Researcher: The starting design is an 87-residue minibinder against a bacterial soluble lytic murein transglycosylase, possibly just one domain of it.

Target sequence: MAELEGVIKSQRSSMNIESLRQYNIVRISAIISQYNRTMPGPMKYDIAREIYDASLLHTSLDVHLVCAIITYETNGTWNPELISSEGAMGLMQVMPITGMYIARSMHLNWVTPDEILLNPIHNIRIGARYLAALIDLYGVDGALAARRVGEWRASLWIKGGHRSGTLPEDVQKYMNDILKQYEALKQFKG

Starting binder: MEELLQFLSPESQEVVREILKILEDDSGALSDEEKVEAVAELLKKVDPADIDNAGEILRFFAADNAENPSIKTVIEDAFAKYQALTQ

Modelled complex:
Amino acid sequence: MAELEGVIKSQRSSMNIESLRQYNIVRISAIISQYNRTMPGPMKYDIAREIYDASLLHTSLDVHLVCAIITYETNGTWNPELISSEGAMGLMQVMPITGMYIARSMHLNWVTPDEILLNPIHNIRIGARYLAALIDLYGVDGALAARRVGEWRASLWIKGGHRSGTLPEDVQKYMNDILKQYEALKQFKG
Amino acid sequence: MEELLQFLSPESQEVVREILKILEDDSGALSDEEKVEAVAELLKKVDPADIDNAGEILRFFAADNAENPSIKTVIEDAFAKYQALTQ
């Protein structure tokens, strides 16, 4: 009886871990579906899985923050092939210079910006790694500032103790809008 | 690092190469304060269209050389001085 109960408990624990993983991937997929109804189901699942896996790999990341950034940066479209007028690319709107640097640190073979940064899986891996590094260095607010204006301008704001007037108002709006989206997504029920 | 320079105009590439030489110099020929001054003056020669990419390249260089924290400090202080000079 005790041996059988031990086996049953172990199997239930393994099933609970797998069920939690699938729950989170399905929940992220539902967030994506709220914004991009034409994305093929397999692609949506793979993107959701990659976001979840990034949050496991980088403990400073919250999946809802990543989703909020993607939602804001793509103007709510979740278009994996988006290129901004400034040249930012894909779901996480990674600049090619940043992408090349981060890909090297990951030992990812860099071919062209299009082949790497318009692939949604590579884009998320690169963008999430960079975001996590920024959060580890500067906290969430500093990381958002650095994404918007680059690290050198953001570092001046951080050294000034986050004083009002060291960042343009449009940067402050960017940060506030993403954080508002982040809180809204944490309440999303599917 | 040399691969990242492709994101700059040829003129800005030459300026950033000179900045990198100053940052890499461990001979003691320049103090950190003297390096800050030299780098800040060189940043004024970077094409304004390239300044953000140049800044990112220098930040990435500092990250690759984190064992020497004065590199990061020199870069940060030089940009602060550059920003004050161009206001």

How does it sit?

Modeller: These structures and binding effects are computed and would need confirming by experiment. Residues numbered 96 and above belong to the target. The binder's M1, L4 and F7, in and just before helix 1, cover a largely hydrophobic target patch of P96, I97, M100 and Y101. From helix 4, N53 and I57 touch I97, F60 rests against T98 and Y101, and D64 hydrogen-bonds to Y101.

A second patch surrounds target E151, W152 and R153, engaged by binder D52, E56 and R59. Helix 5 places F79 against W152, Q83 against L156 and D77 in a salt bridge with K159. This design is our template until another surpasses it.

Researcher: Does F7→L + F79→T do anything to binding at all?

Modeller: Yes, it greatly weakens predicted binding. Leucine at 7 keeps target I97 and M100 but loses P96, while threonine at 79 still touches W152. Binder D52 and E56 lose hydrogen bonds to W152 and Y130, though other contacts form nearby. Removing both rings probably buries less hydrophobic surface, but this design cannot apportion the loss.

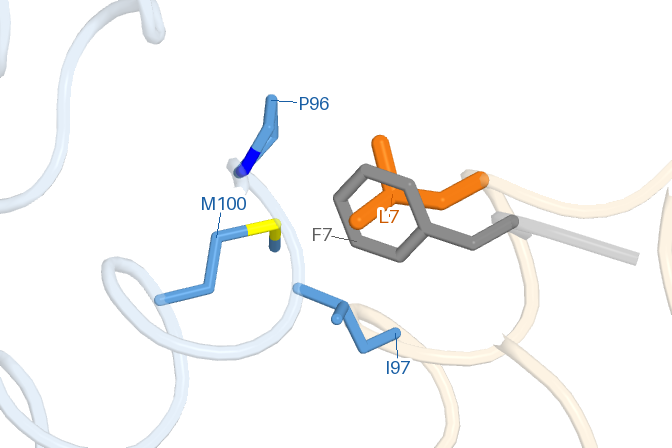
F7→L beside target P96, I97 and M100, with the old side chain gray, the new one orange and target residues blue. These views use one predicted model apiece and draw its polar contacts as dashes; the text counts only contacts that most of the models share.

Researcher: Characterise the binding outcome of E3→Y + E56→Y.

Modeller: Severely impaired binding is predicted. In the template, E3 only grazes target M100 and R104, whereas E56 lies against G150 and hydrogen-bonds to Y130 and the E151 backbone. The variant cannot be placed reliably, so its contacts are unknown. A bulky ring may fit poorly at 56, though the other mutation could contribute.

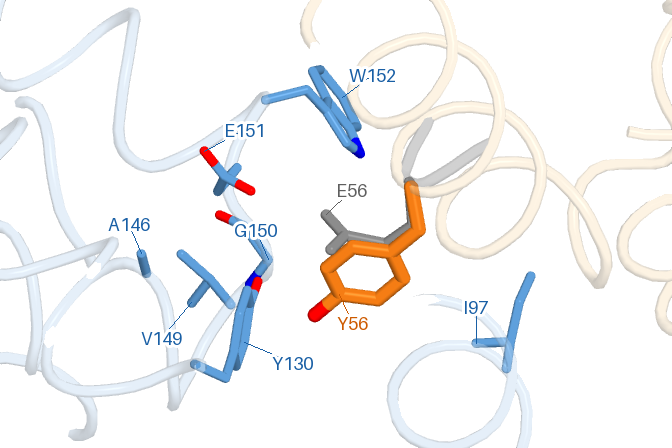
E56→Y overlaid on the template's pose, near target Y130, G150, E151 and W152.

Researcher: Does I51→V hurt binding?

Modeller: No, predicted binding is essentially unchanged. The isoleucine in helix 4 only brushes target W152 and R153, and valine rests against W152. One methyl group seems to matter little at this edge. The template keeps I51.

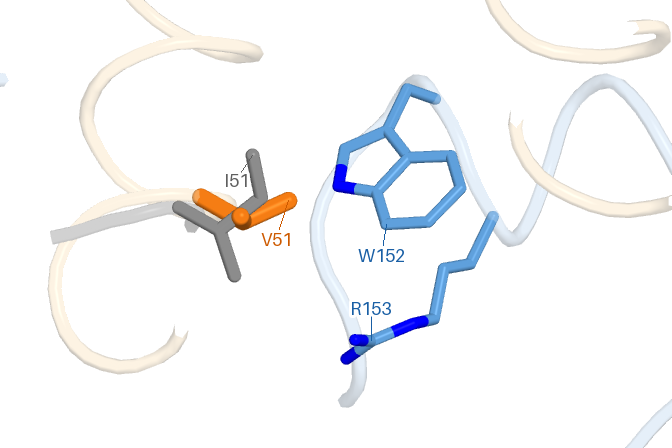
I51→V beside target W152 and R153.

Researcher: Would you expect R59→K + F60→L to destabilise the complex?

Modeller: Yes, it is predicted to be strongly destabilised. R59 forms a salt bridge with target E151 and a hydrogen bond with Y138, and F60 sits against T98 and Y101. Lysine keeps the charge and leucine the hydrophobicity, yet no dependable binding arrangement emerges. Side-chain shape may matter here, though either mutation could be responsible.

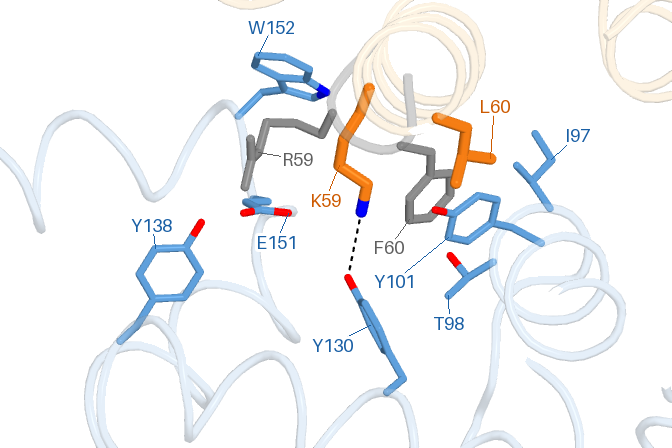
R59→K + F60→L among target T98, Y101, Y138 and E151.

Researcher: Any binding penalty from D52→N?

Modeller: None is predicted, and no bonus either. Aspartate hydrogen-bonds to target W152 and pairs with the positive R153. Asparagine, similar in size but neutral, hydrogen-bonds to both, suggesting that polar contacts can stand in for the salt bridge. D52 stays.

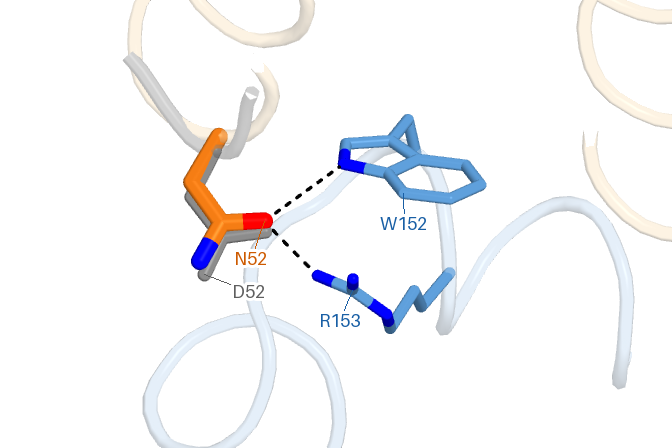
D52→N beside target W152 and R153.

Researcher: For binding to the target, is L4→R + F7→N an upgrade or a downgrade?

Modeller: A large predicted downgrade. L4 and F7 form helix 1's hydrophobic face against target P96, I97, M100 and Y101. The variant's placement is too uncertain to give new contacts. Charged and polar groups are costly to remove from water, so they probably make poor cover for this patch.

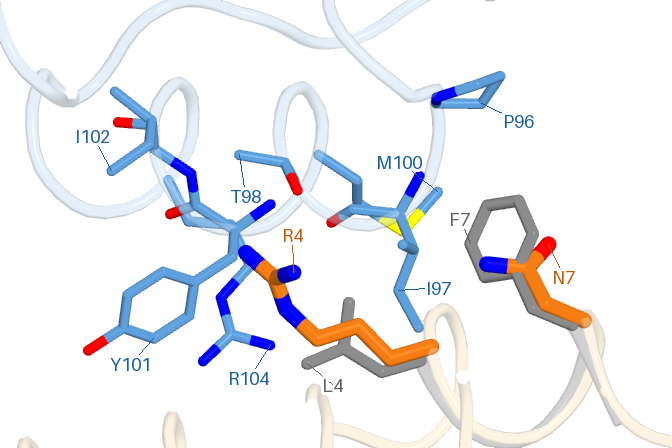
L4→R + F7→N overlaid on the template's pose, near target P96, I97, M100 and Y101.

Researcher: Does D77→S do anything to binding?

Modeller: Not really, it's predicted to be neutral. The salt bridge to target K159 disappears, and serine finds no lasting partner. Surface salt bridges often contribute little because water competes for both charges, which may apply here. The template retains D77.

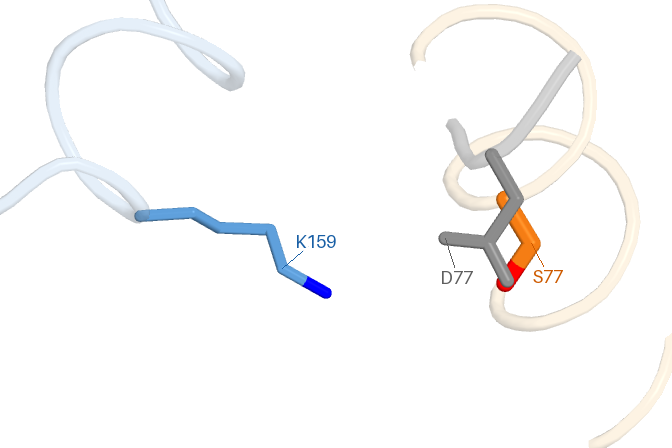
D77→S beside target K159.

Researcher: How would you characterise binding with E56→W?

Modeller: Greatly impaired, by prediction. Glutamate contacts target Y130, G150 and the E151 backbone; tryptophan instead lies against I97, T98, Y101 and Y130, hydrogen-bonding to T98. The binder shifts, gaining some contacts but losing those of L4 with Y101 and N53 with I97, plus D52's hydrogen bond to W152. Together with the tyrosine design, this suggests that a large ring at 56 disrupts the surrounding fit.

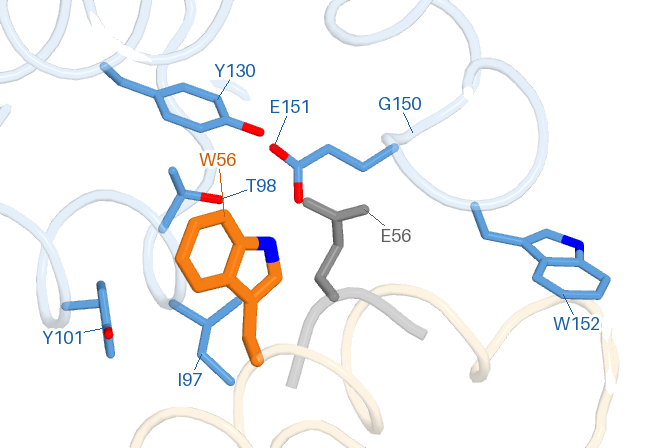
E56→W among target I97, T98, Y101, Y130, G150 and E151.

Researcher: Does F60→L + D64→L hurt binding?

Modeller: Yes, it hurts predicted binding badly. Both original residues hold target Y101, F60 by packing and D64 with a hydrogen bond as well. Leucine offers neither an aromatic ring nor a polar side chain. Without a trustworthy model of the complex, that explanation is tentative. F60→L now appears in two poor designs, but always with another mutation.

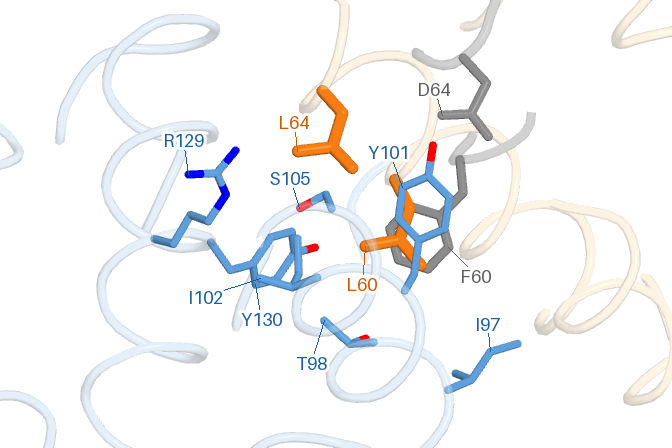
F60→L + D64→L near target I97, T98, Y101 and Y130.

Researcher: Would you expect K21→A + Q83→L to destabilise the complex?

Modeller: No, it is predicted to be stabilised, and this design becomes the template. Position 21, in helix 2, has no persistent target contact before or after. At 83, glutamine touches target L156, whereas leucine joins F79 against W152. Binder E56 also trades its Y130 hydrogen bond for one to the W152 backbone. Hydrophobic cover for the tryptophan is a plausible reason, but neither mutation can be credited separately.

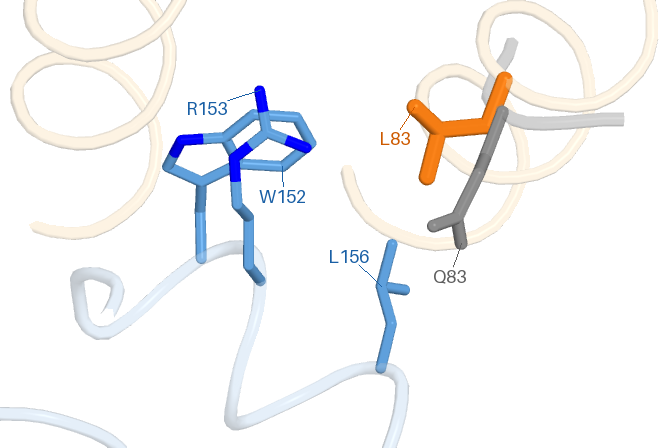
Q83→L beside target W152, R153 and L156.

Researcher: Any binding penalty from F7→P + R59→D?

Modeller: Yes, a heavy predicted penalty. Proline gives up F7's contacts with target P96, I97 and M100 and may distort helix 1. Aspartate at 59 hydrogen-bonds to the W152 backbone, but loses Y138 and replaces the E151 salt bridge with neighbouring negative charges. New hydrogen bonds from binder K72 to Y138 and E76 to S155 do not appear to compensate.

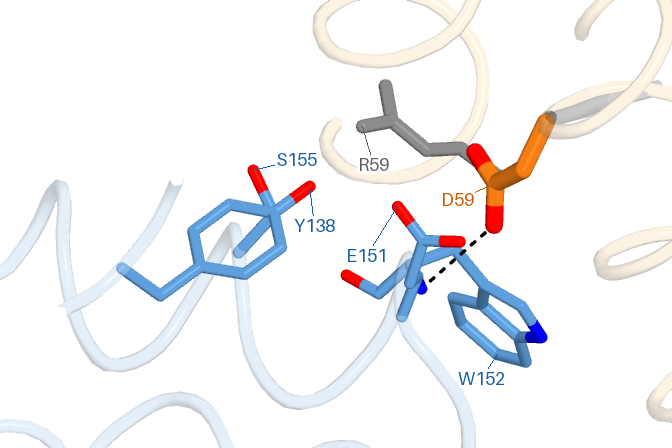
R59→D among target Y138, E151, W152 and S155.

Researcher: Is F79→L an upgrade or a downgrade for binding?

Modeller: Neither; a sideways move in the predictions. Leucine still lies against target W152, and binder D52 now hydrogen-bonds to that residue through its backbone. An aromatic ring seems unnecessary at 79 if a sizeable hydrophobic group remains. F79 stays.

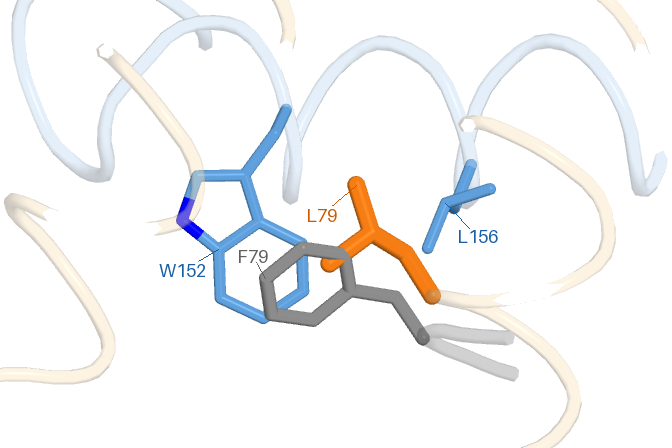
F79→L beside target W152 and L156.

Researcher: Does R59→M do anything to binding?

Modeller: Yes, it strengthens predicted binding and joins the template. Methionine gives up arginine's salt bridge to target E151 and hydrogen bond to Y138, but packs against E151 and W152. Binder K72 now hydrogen-bonds to Y138, E76 bonds to S155, and F60 reaches I97. The K72 and E76 bonds also appear in the aspartate design, so they alone guarantee nothing. A flexible, nonpolar side chain may suit this spot while other residues supply the polar contacts.

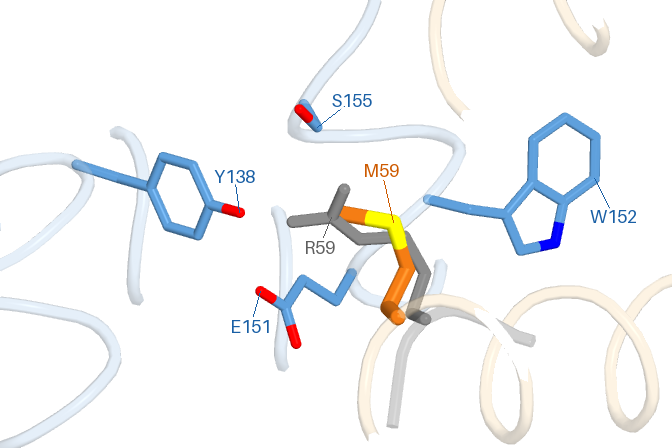
R59→M among target Y138, E151, W152 and S155.

Researcher: Characterise the binding outcome of M59→A + D64→F.

Modeller: Predicted binding is sharply impaired, with no reliable placement on the target. Alanine is probably too short to reproduce methionine's packing against target E151 and W152. In this template, D64 both hydrogen-bonds to Y101 and forms a salt bridge with R104, and a phenylalanine side chain can replace neither. Either mutation, or both, could explain the drop.

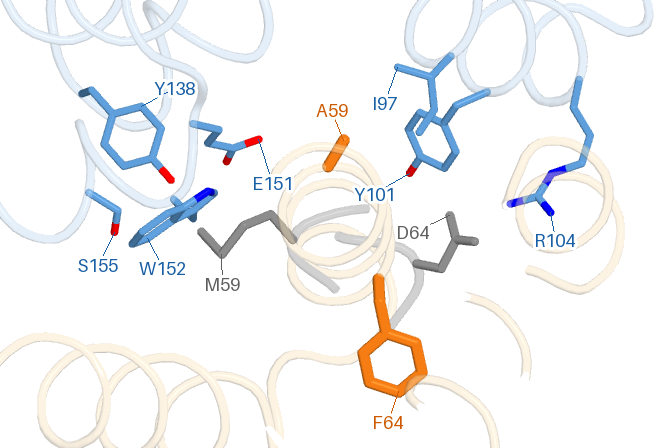
M59→A + D64→F overlaid on the template's pose, near target Y101, R104, E151 and W152.

Researcher: Does L20→F hurt binding?

Modeller: No, modelled binding stays about the same. Neither side chain at this helix 2 position makes sustained contact with the target, which fits the lack of effect. The template keeps L20.

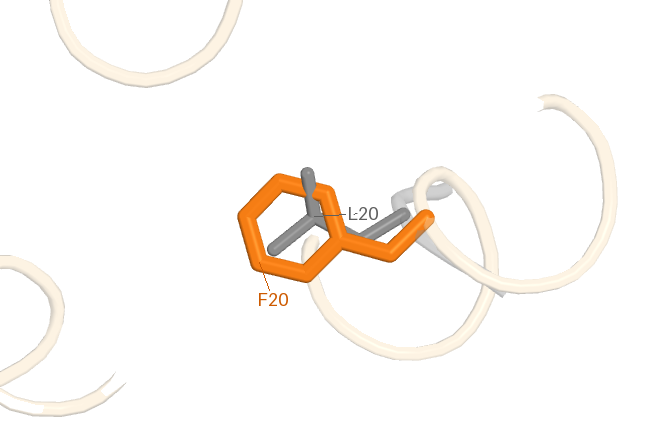
L20→F, with no target residue near enough to draw.

Researcher: Which design is best overall?

Modeller: The one carrying K21→A + R59→M + Q83→L. Its predicted binding is far better than the starting design's, and its interface is modelled with confidence.

Final binder: MEELLQFLSPESQEVVREILAILEDDSGALSDEEKVEAVAELLKKVDPADIDNAGEILMFFAADNAENPSIKTVIEDAFAKYLALTQ

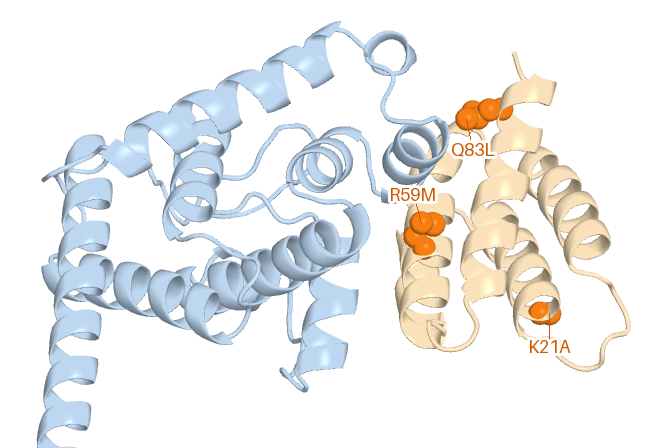
The whole final complex, with the target pale blue, the binder pale orange and the side chains of K21→A + R59→M + Q83→L as orange spheres.

Researcher: What does this target want from a binder?

Modeller: The predictions favor hydrophobic cover on two patches. Binder L4, F7, I57 and F60 meet the surface around target I97, M100 and Y101, while M59, F79 and L83 gather around W152. Methionine outperforms arginine at 59, and leucine serves about as well as phenylalanine at 79.

They also favor polar partners alongside that packing: E56 for the target backbone at E151 and W152, aspartate or asparagine at 52 for W152 and R153, and D64 for Y101 and R104. Binder K72 and E76 add bonds to Y138 and S155, whereas D77's salt bridge looks dispensable.

The clearest thing to avoid is a bulky aromatic at 56. Paired mutations also argue, less specifically, against polar residues or proline on helix 1's contact face, shrinking F7 or F60, a tiny or acidic residue at 59, and a hydrophobic replacement for D64.